# Antibody Fv variants against a putative excisionase

The target was a putative excisionase, a DNA-binding transcriptional regulator.

Target sequence: MTTQQTDKPEVFLTPDELVKRWGGTVVVGTLANWRNKGKGPKYTKIGGKVRYRESDIIDYENTKNGG

Starting Fv, numbered sequentially along each chain: VH: EVQLVQSGAEVKKPGSSVKVSCKASGGIFSLYYYSWVRQAPGQGLEWMGGINPLFDVVNYAQKFQGRVTITADESTSTAYMELSSLRSEDTAVYYCARMPIHGSEPGGNSWGQGTLVTVSS VL: NFMLTQPHSVSESPGKTVTISCTRSSGGDVLPYVYWYQQRPGSAPTTVIYRDDKRPSGVPDRFSGSIDSSSNSASLTISGLKTEDEADYYCQSYSLSVPDHVFGGGTKLTVL

This is the structural model for those sequences.
């Protein structure tokens, strides 16, 4: 028997939502600085606005986790 | 299973510095944000700053900017807070606390036992 | 910077329910995650609620947290009050734009 979860959308976070996820350990200005320096999680633009794909955030967290 | 063990109580003179340690056990040291929070006698909790060893980020509360230095040593799993130019109003219990950086991790802050720092002439 | 306002004290009888509010000062950002800590006299704080409404392992389900976006506030609710719940309770949150973490002033809960 196969259970299919086809309706779950890919989750994208704004910079505000990412700061919230990380409990304010960084702030939105830090994220902006990281983007300018090629640091931090991968990001994209949707409608000209910065967005972070949740899977890319998780990849970043895991890479920094040393695993 | 997570424990934060802080260094012992200290008595200091005005104008000197104090460095409090916070040794973590359980979990991988760099996966946590380490905060320093103080509590003066009969008063509430006051955030002083924190360090994210994973992201290499240190944050200081504006009130303490220039007087506080927060560091971490992964090889000993220890966070440190140093407060300089001590005054009598710096007499307080100093707590370390840690929060998982990864947003999906269960649990909130774990707290150390506190370190009493007394500043008197 | 913003402030978090809590009532100075609350009291209620064993077995009843109490709610402690935590309100962000006006003119600020939407309140992000809120944390709640319990501190018994002479002891370090312990976490009873994290990320608005989640309980750490070992915290009974009679402790619950909630957010009211319209008033930019959070609440800690303790049902089935026990005498061991008598403690100081602090809320905490943070800013998205400045590296500022803020505690509420604390609420003394008395269980009569």
């Amino acid at each position: 028997m196969t259970t299919q979860q086809t309706d779950k959308p890919e989750v994208f976070l704004t910079p505000d939502e990412l700061v919230k996820r990380w409990g304010g350990t960084v702030v939105v200005g830090t994220l902006a600085n990281w983007r300018n320096k090629g640091k931090g999680p991968k990001y994209t633009k949707i409608g000209g606005k910065v967005r972070y794909r949740e899977s890319d955030i998780i990849d970043y967290e895991n890479t920094k986790n040393g695993g | 299973e997570v424990q934060l063990v802080q260094s012992g109580a200290e008595v200091k003179k005005p104008g000197s510095s104090v460095k409090v340690s916070c040794k973590a056990s359980g979990g991988i040291f760099s996966l946590y944000y380490y905060s320093w929070v103080r509590q003066a006698p009969g008063q509430g909790l006051e955030w002083m700053g924190g360090i994210n060893p994973l992201f290499d980020v240190v944050n200081y509360a504006q009130k303490f900017q220039g007087r506080v230095t927060i560091t971490a040593d992964e090889s000993t799993s220890t966070a440190y807070m140093e407060l300089s130019s001590l005054r009598s109003e710096d007499t307080a219990v100093y707590y370390c606390a840690r929060m998982p950086i990864h947003g999906s991790e269960p649990g909130g802050n774990s707290w150390g036992q506190g370190t009493l720092v007394t500043v008197s002439s | 910077n913003f402030m978090l306002t809590q009532p100075h004290s609350v009291s209620e009888s064993p077995g009843k329910t109490v709610t402690i509010s935590c309100t962000r000062s006006s003119g600020g950002d939407v309140l992000p995650y809120v944390y709640w800590y319990q501190q018994r006299p002479g002891s370090a704080p312990t976490t009873v609620i994290y990320r608005d409404d989640k309980r750490p392992s070992g915290v009974p389900d009679r402790f619950s947290g909630s957010i009211d976006s319209s008033s930019n506030s959070a609440s800690l609710t303790i049902s089935g009050l026990k005498t061991e719940d008598e403690a100081d309770y602090y809320c905490q949150s943070y800013s998205l734009s400045v590296p500022d973490h803020v505690f509420g002033g604390g609420t003394k809960l008395t269980v009569l």

All structures and binding outcomes below were predicted by a computer model, and none was measured.

## 1. Heavy-chain Ser30Arg and Gly103Pro

Heavy-chain Ser30Arg and Gly103Pro together ranked higher than the starting design. Ser30 had made no stable contact, whereas Arg30 hydrogen-bonded to the backbone of target Lys64 and Asn65. Gly103 had grazed target Glu61, and Pro103 rested against target Arg21. Arginine's reach or proline's rigidity may have helped. This variant became the parent, the best design so far and the base for further changes.

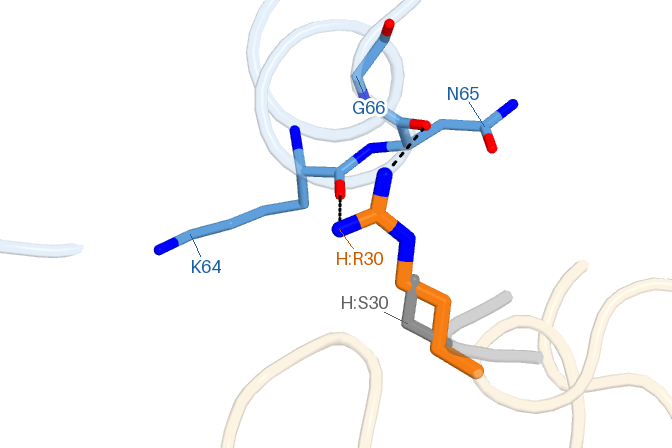
Heavy-chain Ser30Arg is shown with the old side chain gray, the new one orange, and target Lys64, Asn65 and Gly66 blue. Here and below, any dashes link polar atoms that lie close in one sampled model; the description keeps to bonds found in a majority of the models.

## 2. Light-chain Leu96Ile

Light-chain Leu96Ile ranked about level with the parent and was not kept. Isoleucine preserved the contacts with target Asp16 and Val19 and the main-chain hydrogen bond to target Val28. It lost contact with target Lys20, at no evident cost.

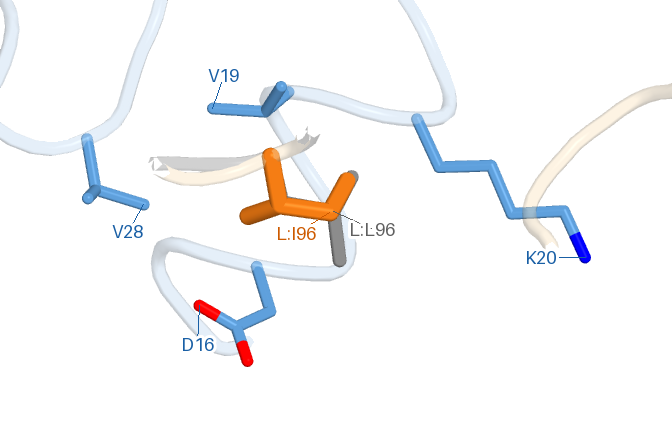
Light-chain Leu96Ile is shown with target Asp16, Val19, Lys20 and Val28.

## 3. Light-chain Ser97Val and His101Leu

With light-chain Ser97Val and His101Leu, the modelled interaction was essentially unchanged, and the parent stood. Position 97 still only brushed target Val27 and Val28. Leu101 lost histidine's packing and hydrogen bond at the backbone of target Gly24, while light-chain Pro32 and Leu96 left target Lys20. The contacts did not explain why these losses were tolerated.

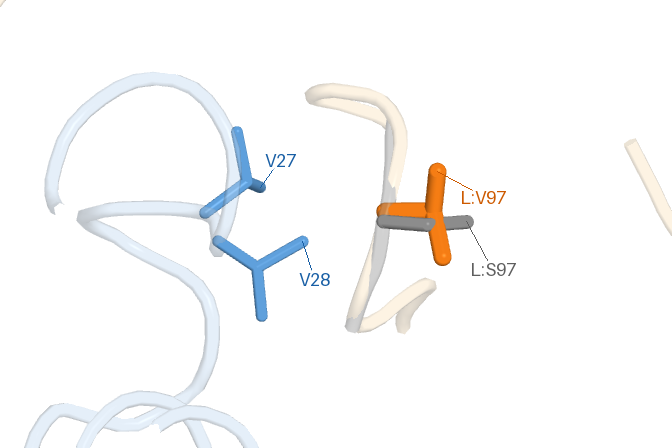
Light-chain Ser97Val appears beside target Val27 and Val28.

## 4. Light-chain Tyr94Gln and Ser97Trp

Light-chain Tyr94Gln and Ser97Trp came out roughly even with the parent and were set aside. Tyr94 had lain against target Lys20, Gly23 and Gly24 and hydrogen-bonded to the Lys20 backbone, but Gln94 only skimmed Gly23. Light-chain Leu96 also lost target Lys20.

In exchange, the larger Trp97 settled against target Val28, the light-chain Pro32 backbone hydrogen-bonded to target Lys20, and light-chain Tyr33 reached target Gly23. Gains and losses may have cancelled.

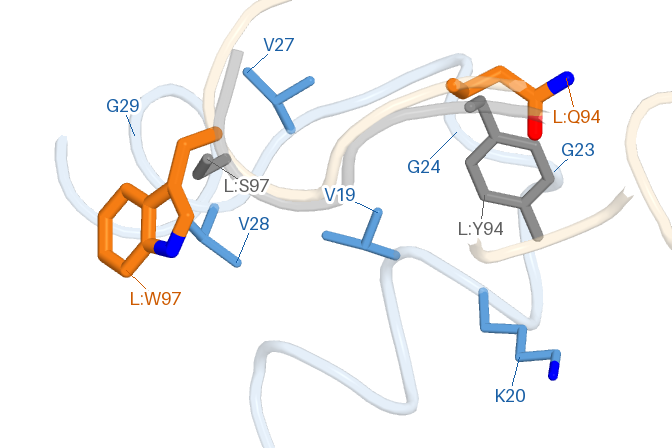
Light-chain Tyr94Gln and Ser97Trp are shown with target Val19, Lys20, Gly23, Gly24, Val27, Val28 and Gly29.

## 5. Heavy-chain Met99Asp

Heavy-chain Met99Asp was about as likely to bind as the parent, by the model, and was not adopted. Methionine had touched target Gly23, while the shorter, charged aspartate found no lasting partner. That contact therefore seemed to contribute little.

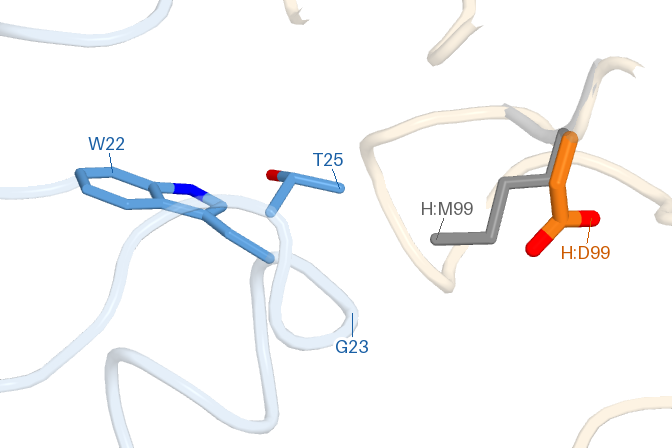
Heavy-chain Met99Asp appears with target Trp22, Gly23 and Thr25.

## 6. Light-chain His101Tyr

Light-chain His101Tyr made no clear difference to the ranking, so the parent remained. Both rings lay against target Gly24, and the hydrogen bond moved from its backbone to that of target Gly23. The two polar aromatic residues appeared to do equivalent work.

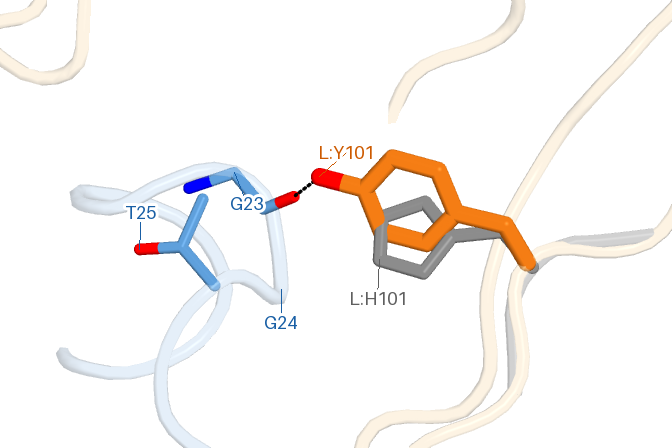
Light-chain His101Tyr is shown beside target Gly23, Gly24 and Thr25.

## 7. Light-chain Leu96Thr

By the score, light-chain Leu96Thr was comparable to the parent, which stayed in place. Threonine retained the contacts with target Asp16 and Val19 and the main-chain bond to target Val28. It added a hydrogen bond to Asp16 but lost target Lys20. The main-chain bond, shared by leucine, isoleucine and threonine, may explain this position's tolerance.

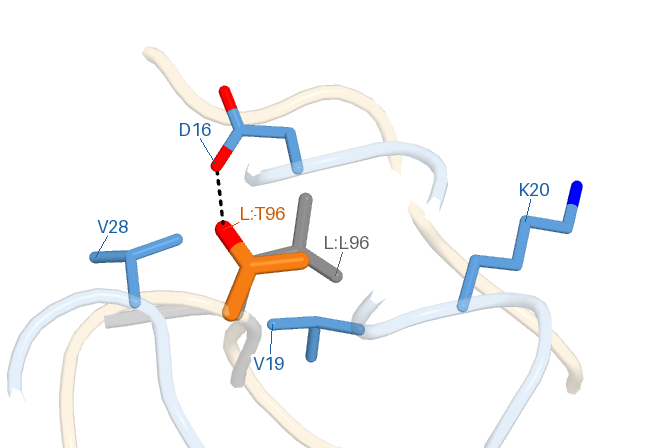
Light-chain Leu96Thr appears with target Asp16, Val19, Lys20 and Val28.

## 8. Light-chain His101Arg

Light-chain His101Arg strengthened the modelled interaction and entered the parent. Arginine replaced histidine's packing and hydrogen bond at target Gly24 with a hydrogen bond to the backbone of target Gly23. Meanwhile, target Lys20 lost its contacts with light-chain Pro32 and Leu96 and its backbone bond to light-chain Tyr94.

A long, flexible donor may suit the exposed carbonyls of this glycine-rich loop. However, tyrosine had reached Gly23 without benefit, so that bond alone did not explain the gain.

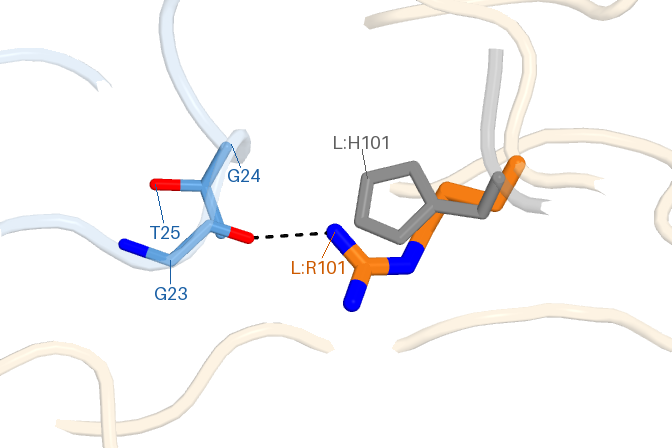
Light-chain His101Arg is shown beside target Gly23, Gly24 and Thr25.

## 9. Heavy-chain Asn59Gln and His102Tyr

Heavy-chain Asn59Gln and His102Tyr ranked alongside the parent and were not retained. The hydrogen bond from position 59 shifted along the target backbone from Thr25 to Gly24. Tyr102 lay against target Trp22 and Glu61 but lacked histidine's hydrogen bonds to target Arg21 and Glu61.

Elsewhere, heavy-chain Val57 moved from target Trp34 to Val26, light-chain Pro32 regained target Lys20, and light-chain Arg51 hydrogen-bonded to the backbone of target Arg21. These exchanges apparently balanced.

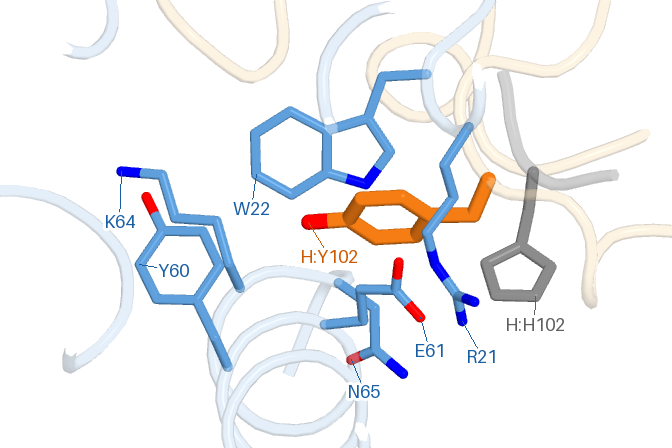
Heavy-chain His102Tyr appears with target Arg21, Trp22, Tyr60, Glu61, Lys64 and Asn65.

## 10. Heavy-chain Met99Gly and light-chain Gly28Ser

The prediction hardly moved with heavy-chain Met99Gly and light-chain Gly28Ser, and neither was kept. Removing the methionine side chain cost the contact with target Gly23, and light-chain position 28 had no stable target contact in either form. Nearby, light-chain Val30 met target Asp16 and Lys20, and the light-chain Leu31 backbone hydrogen-bonded to that lysine. Methionine again looked dispensable, although these gains could have masked a cost.

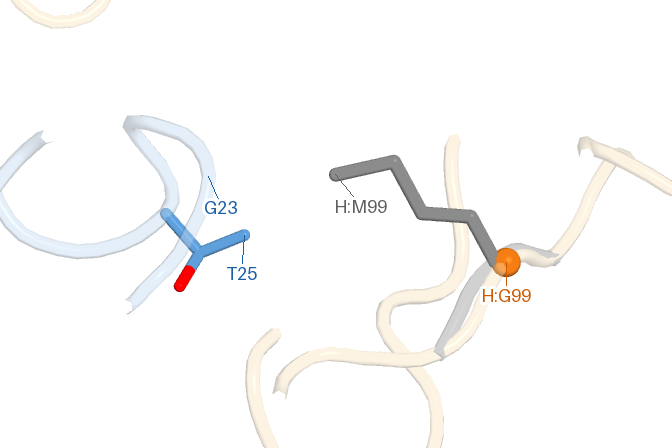
Heavy-chain Met99Gly is shown with target Gly23 and Thr25.

## 11. Heavy-chain Arg30Lys and Leu31Val

Heavy-chain Arg30Lys and Leu31Val roughly tied with the parent and did not replace it. Lysine kept the hydrogen bond to the backbone of target Lys64 and touched target Asn65 without bonding to it. The shorter Val31 scarcely reached Asn65, where leucine had rested. Another long, basic residue thus seemed adequate at position 30.

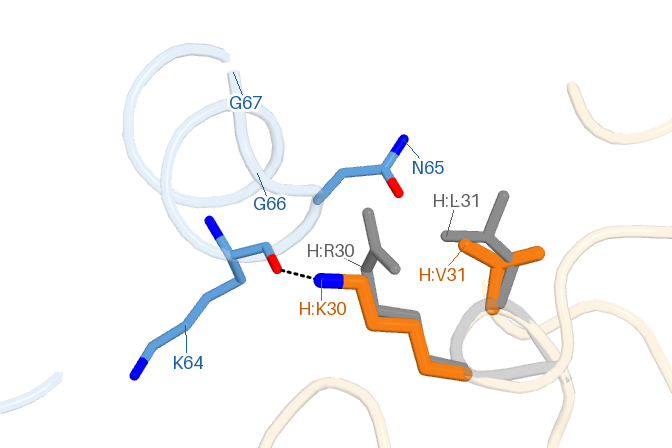
Heavy-chain Arg30Lys and Leu31Val appear with target Lys64, Asn65, Gly66 and Gly67.

## 12. Light-chain Tyr94Lys and Pro99Leu

Light-chain Tyr94Lys and Pro99Leu came out far behind in the prediction and were discarded. In the parent, Tyr94 covered target Gly23 and Gly24, and Pro99 lightly touched target Val27. The variant could not be placed reliably on the target, so its contacts were unknown. A positive charge near target Lys20 or the loss of a loop-shaping proline could have been responsible. Losing tyrosine had been tolerated in trial 4, on an earlier parent.

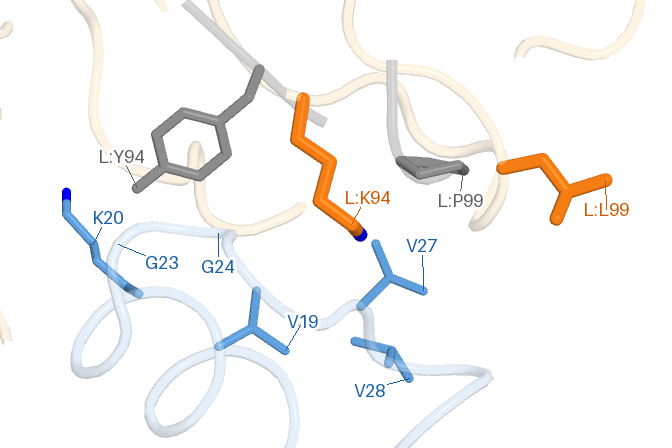
Light-chain Tyr94Lys and Pro99Leu are shown with target Val19, Lys20, Gly23, Gly24, Val27 and Val28.

## 13. Heavy-chain Leu54Thr

Heavy-chain Leu54Thr was less likely to bind, by the model, and was dropped. Both residues contacted target Lys64, so no lost partner accounted for the decline. Leucine may have covered the hydrocarbon stem of that lysine better than the smaller, more polar threonine.

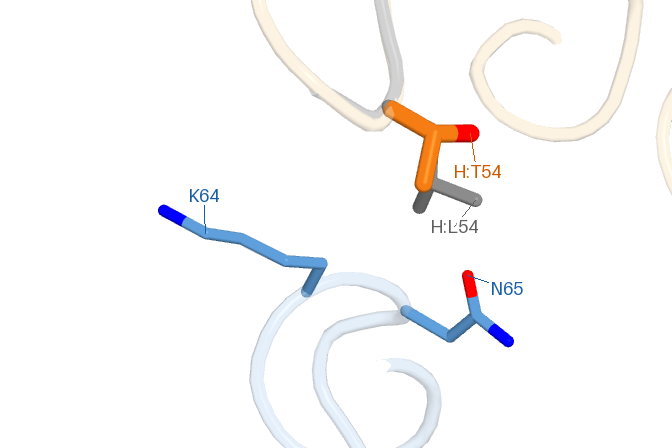
Heavy-chain Leu54Thr appears beside target Lys64 and Asn65.

## 14. Heavy-chain Met99Thr and Ile101Tyr

Heavy-chain Met99Thr and Ile101Tyr weakened the modelled interaction, leaving the parent in place. Thr99 lost target Gly23, and Tyr101 lay against target Thr25 instead of Trp22. Target Arg21 lost its hydrogen bond with heavy-chain His102 and its contact with heavy-chain Pro103, which moved to target Glu61. Target Asn65 gained a hydrogen bond from heavy-chain Arg30 and a contact with heavy-chain Leu54.

Because other replacements of Met99 had been tolerated, losing isoleucine's hydrophobic fit against Trp22 was the likelier cause, though that change was not tested alone.

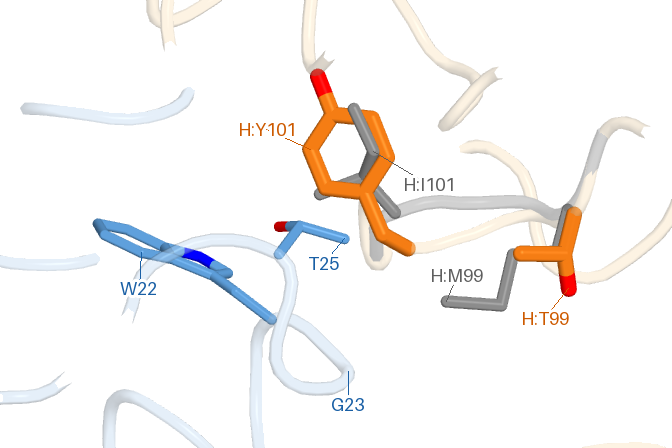
Heavy-chain Ile101Tyr and Met99Thr are shown with target Trp22, Gly23 and Thr25.

## 15. Light-chain Val98Thr

Light-chain Val98Thr left the ranking much as it was and was not carried forward. The two similarly shaped side chains only grazed target Val27, so the added hydroxyl probably had little to influence.

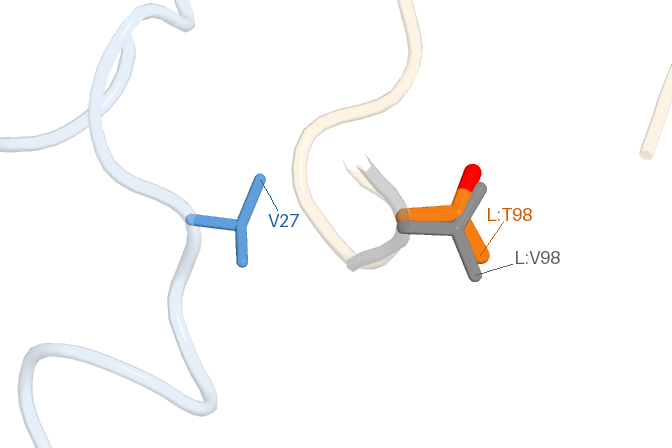
Light-chain Val98Thr appears beside target Val27.

## 16. Heavy-chain Leu54Asp

Heavy-chain Leu54Asp was inferior by the score and was rejected. Aspartate still touched target Lys64 but showed no salt bridge to it. Hydrogen bonds were lost from heavy-chain Arg30 to the target Asn65 backbone and from heavy-chain Asn52 to target Thr25, and heavy-chain Val57 left target Trp34.

New contacts from heavy-chain His102 to target Trp22, and from light-chain Pro32 and Tyr94 to target Lys20, did not compensate. Together with trial 13, this suggested that position 54 needed nonpolar bulk more than a complementary charge.

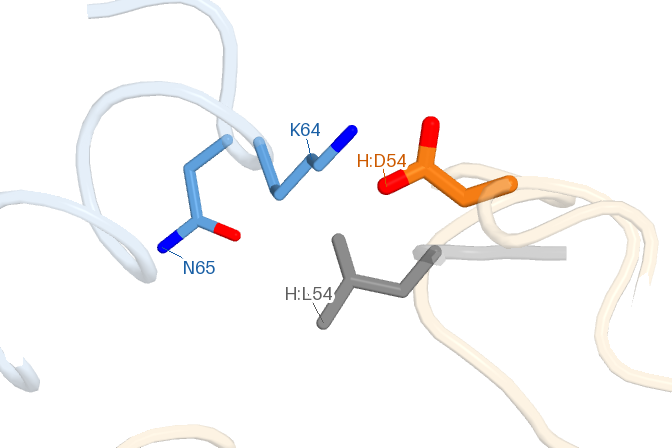
Heavy-chain Leu54Asp is shown with target Lys64 and Asn65.

## 17. Heavy-chain His102Leu and light-chain Leu96Ile

Heavy-chain His102Leu and light-chain Leu96Ile came out ahead in the prediction, and both were kept. Leu102 stayed against target Glu61 without histidine's hydrogen bonds to target Arg21 and Glu61. Ile96 reproduced leucine's contacts with target Asp16, Val19 and Val28.

Leu96Ile had been neutral in trial 2, which pointed toward His102Leu, but the different parent left the credit uncertain. The contacts did not explain the gain, although leucine may have been less costly to bury than histidine.

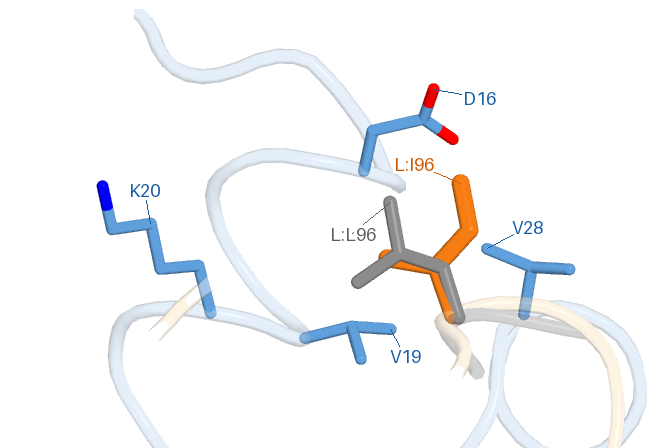
Light-chain Leu96Ile appears with target Asp16, Val19, Lys20 and Val28.

## Final design and target preferences

The trial 17 variant was the best overall and ranked far higher than the start. It carried heavy-chain Ser30Arg, His102Leu and Gly103Pro with light-chain Leu96Ile and His101Arg.

Final Fv: VH: EVQLVQSGAEVKKPGSSVKVSCKASGGIFRLYYYSWVRQAPGQGLEWMGGINPLFDVVNYAQKFQGRVTITADESTSTAYMELSSLRSEDTAVYYCARMPILPSEPGGNSWGQGTLVTVSS VL: NFMLTQPHSVSESPGKTVTISCTRSSGGDVLPYVYWYQQRPGSAPTTVIYRDDKRPSGVPDRFSGSIDSSSNSASLTISGLKTEDEADYYCQSYSISVPDRVFGGGTKLTVL

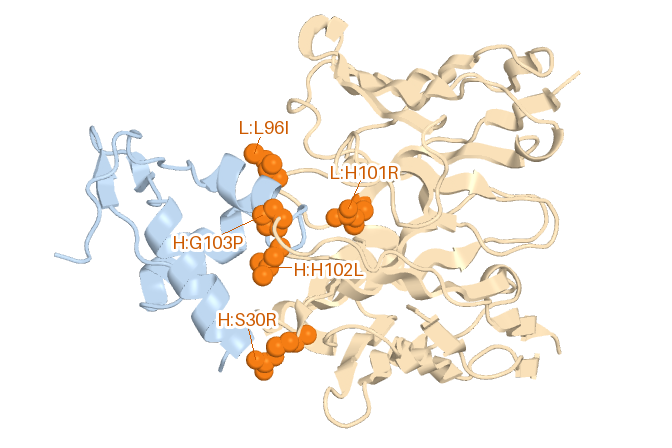
The whole final complex is shown with the target pale blue, the binder pale orange, and side chains differing from the start as orange spheres.

The predictions favored a hydrophobic heavy-chain surface, with Leu54 on target Lys64 and Ile101 on target Trp22. Heavy-chain Phe55, never varied, lay against target Trp22, Trp34, Tyr60 and Lys64. Paired changes also supported heavy-chain Leu102 at target Glu61, heavy-chain Pro103 at target Arg21, and a long, basic residue at heavy-chain position 30 reaching the target Lys64 backbone.

Along the target's Gly23 to Val28 stretch, the favored design made backbone hydrogen bonds through light-chain Arg101, heavy-chain Asn59 and the main chain of light-chain position 96, where leucine, isoleucine and threonine all served. Heavy-chain position 99 and light-chain positions 97 and 98 also appeared permissive. The predictions argued against small polar or acidic residues at heavy-chain position 54, against heavy-chain Ile101Tyr with Met99Thr, and most strongly against light-chain Tyr94Lys with Pro99Leu.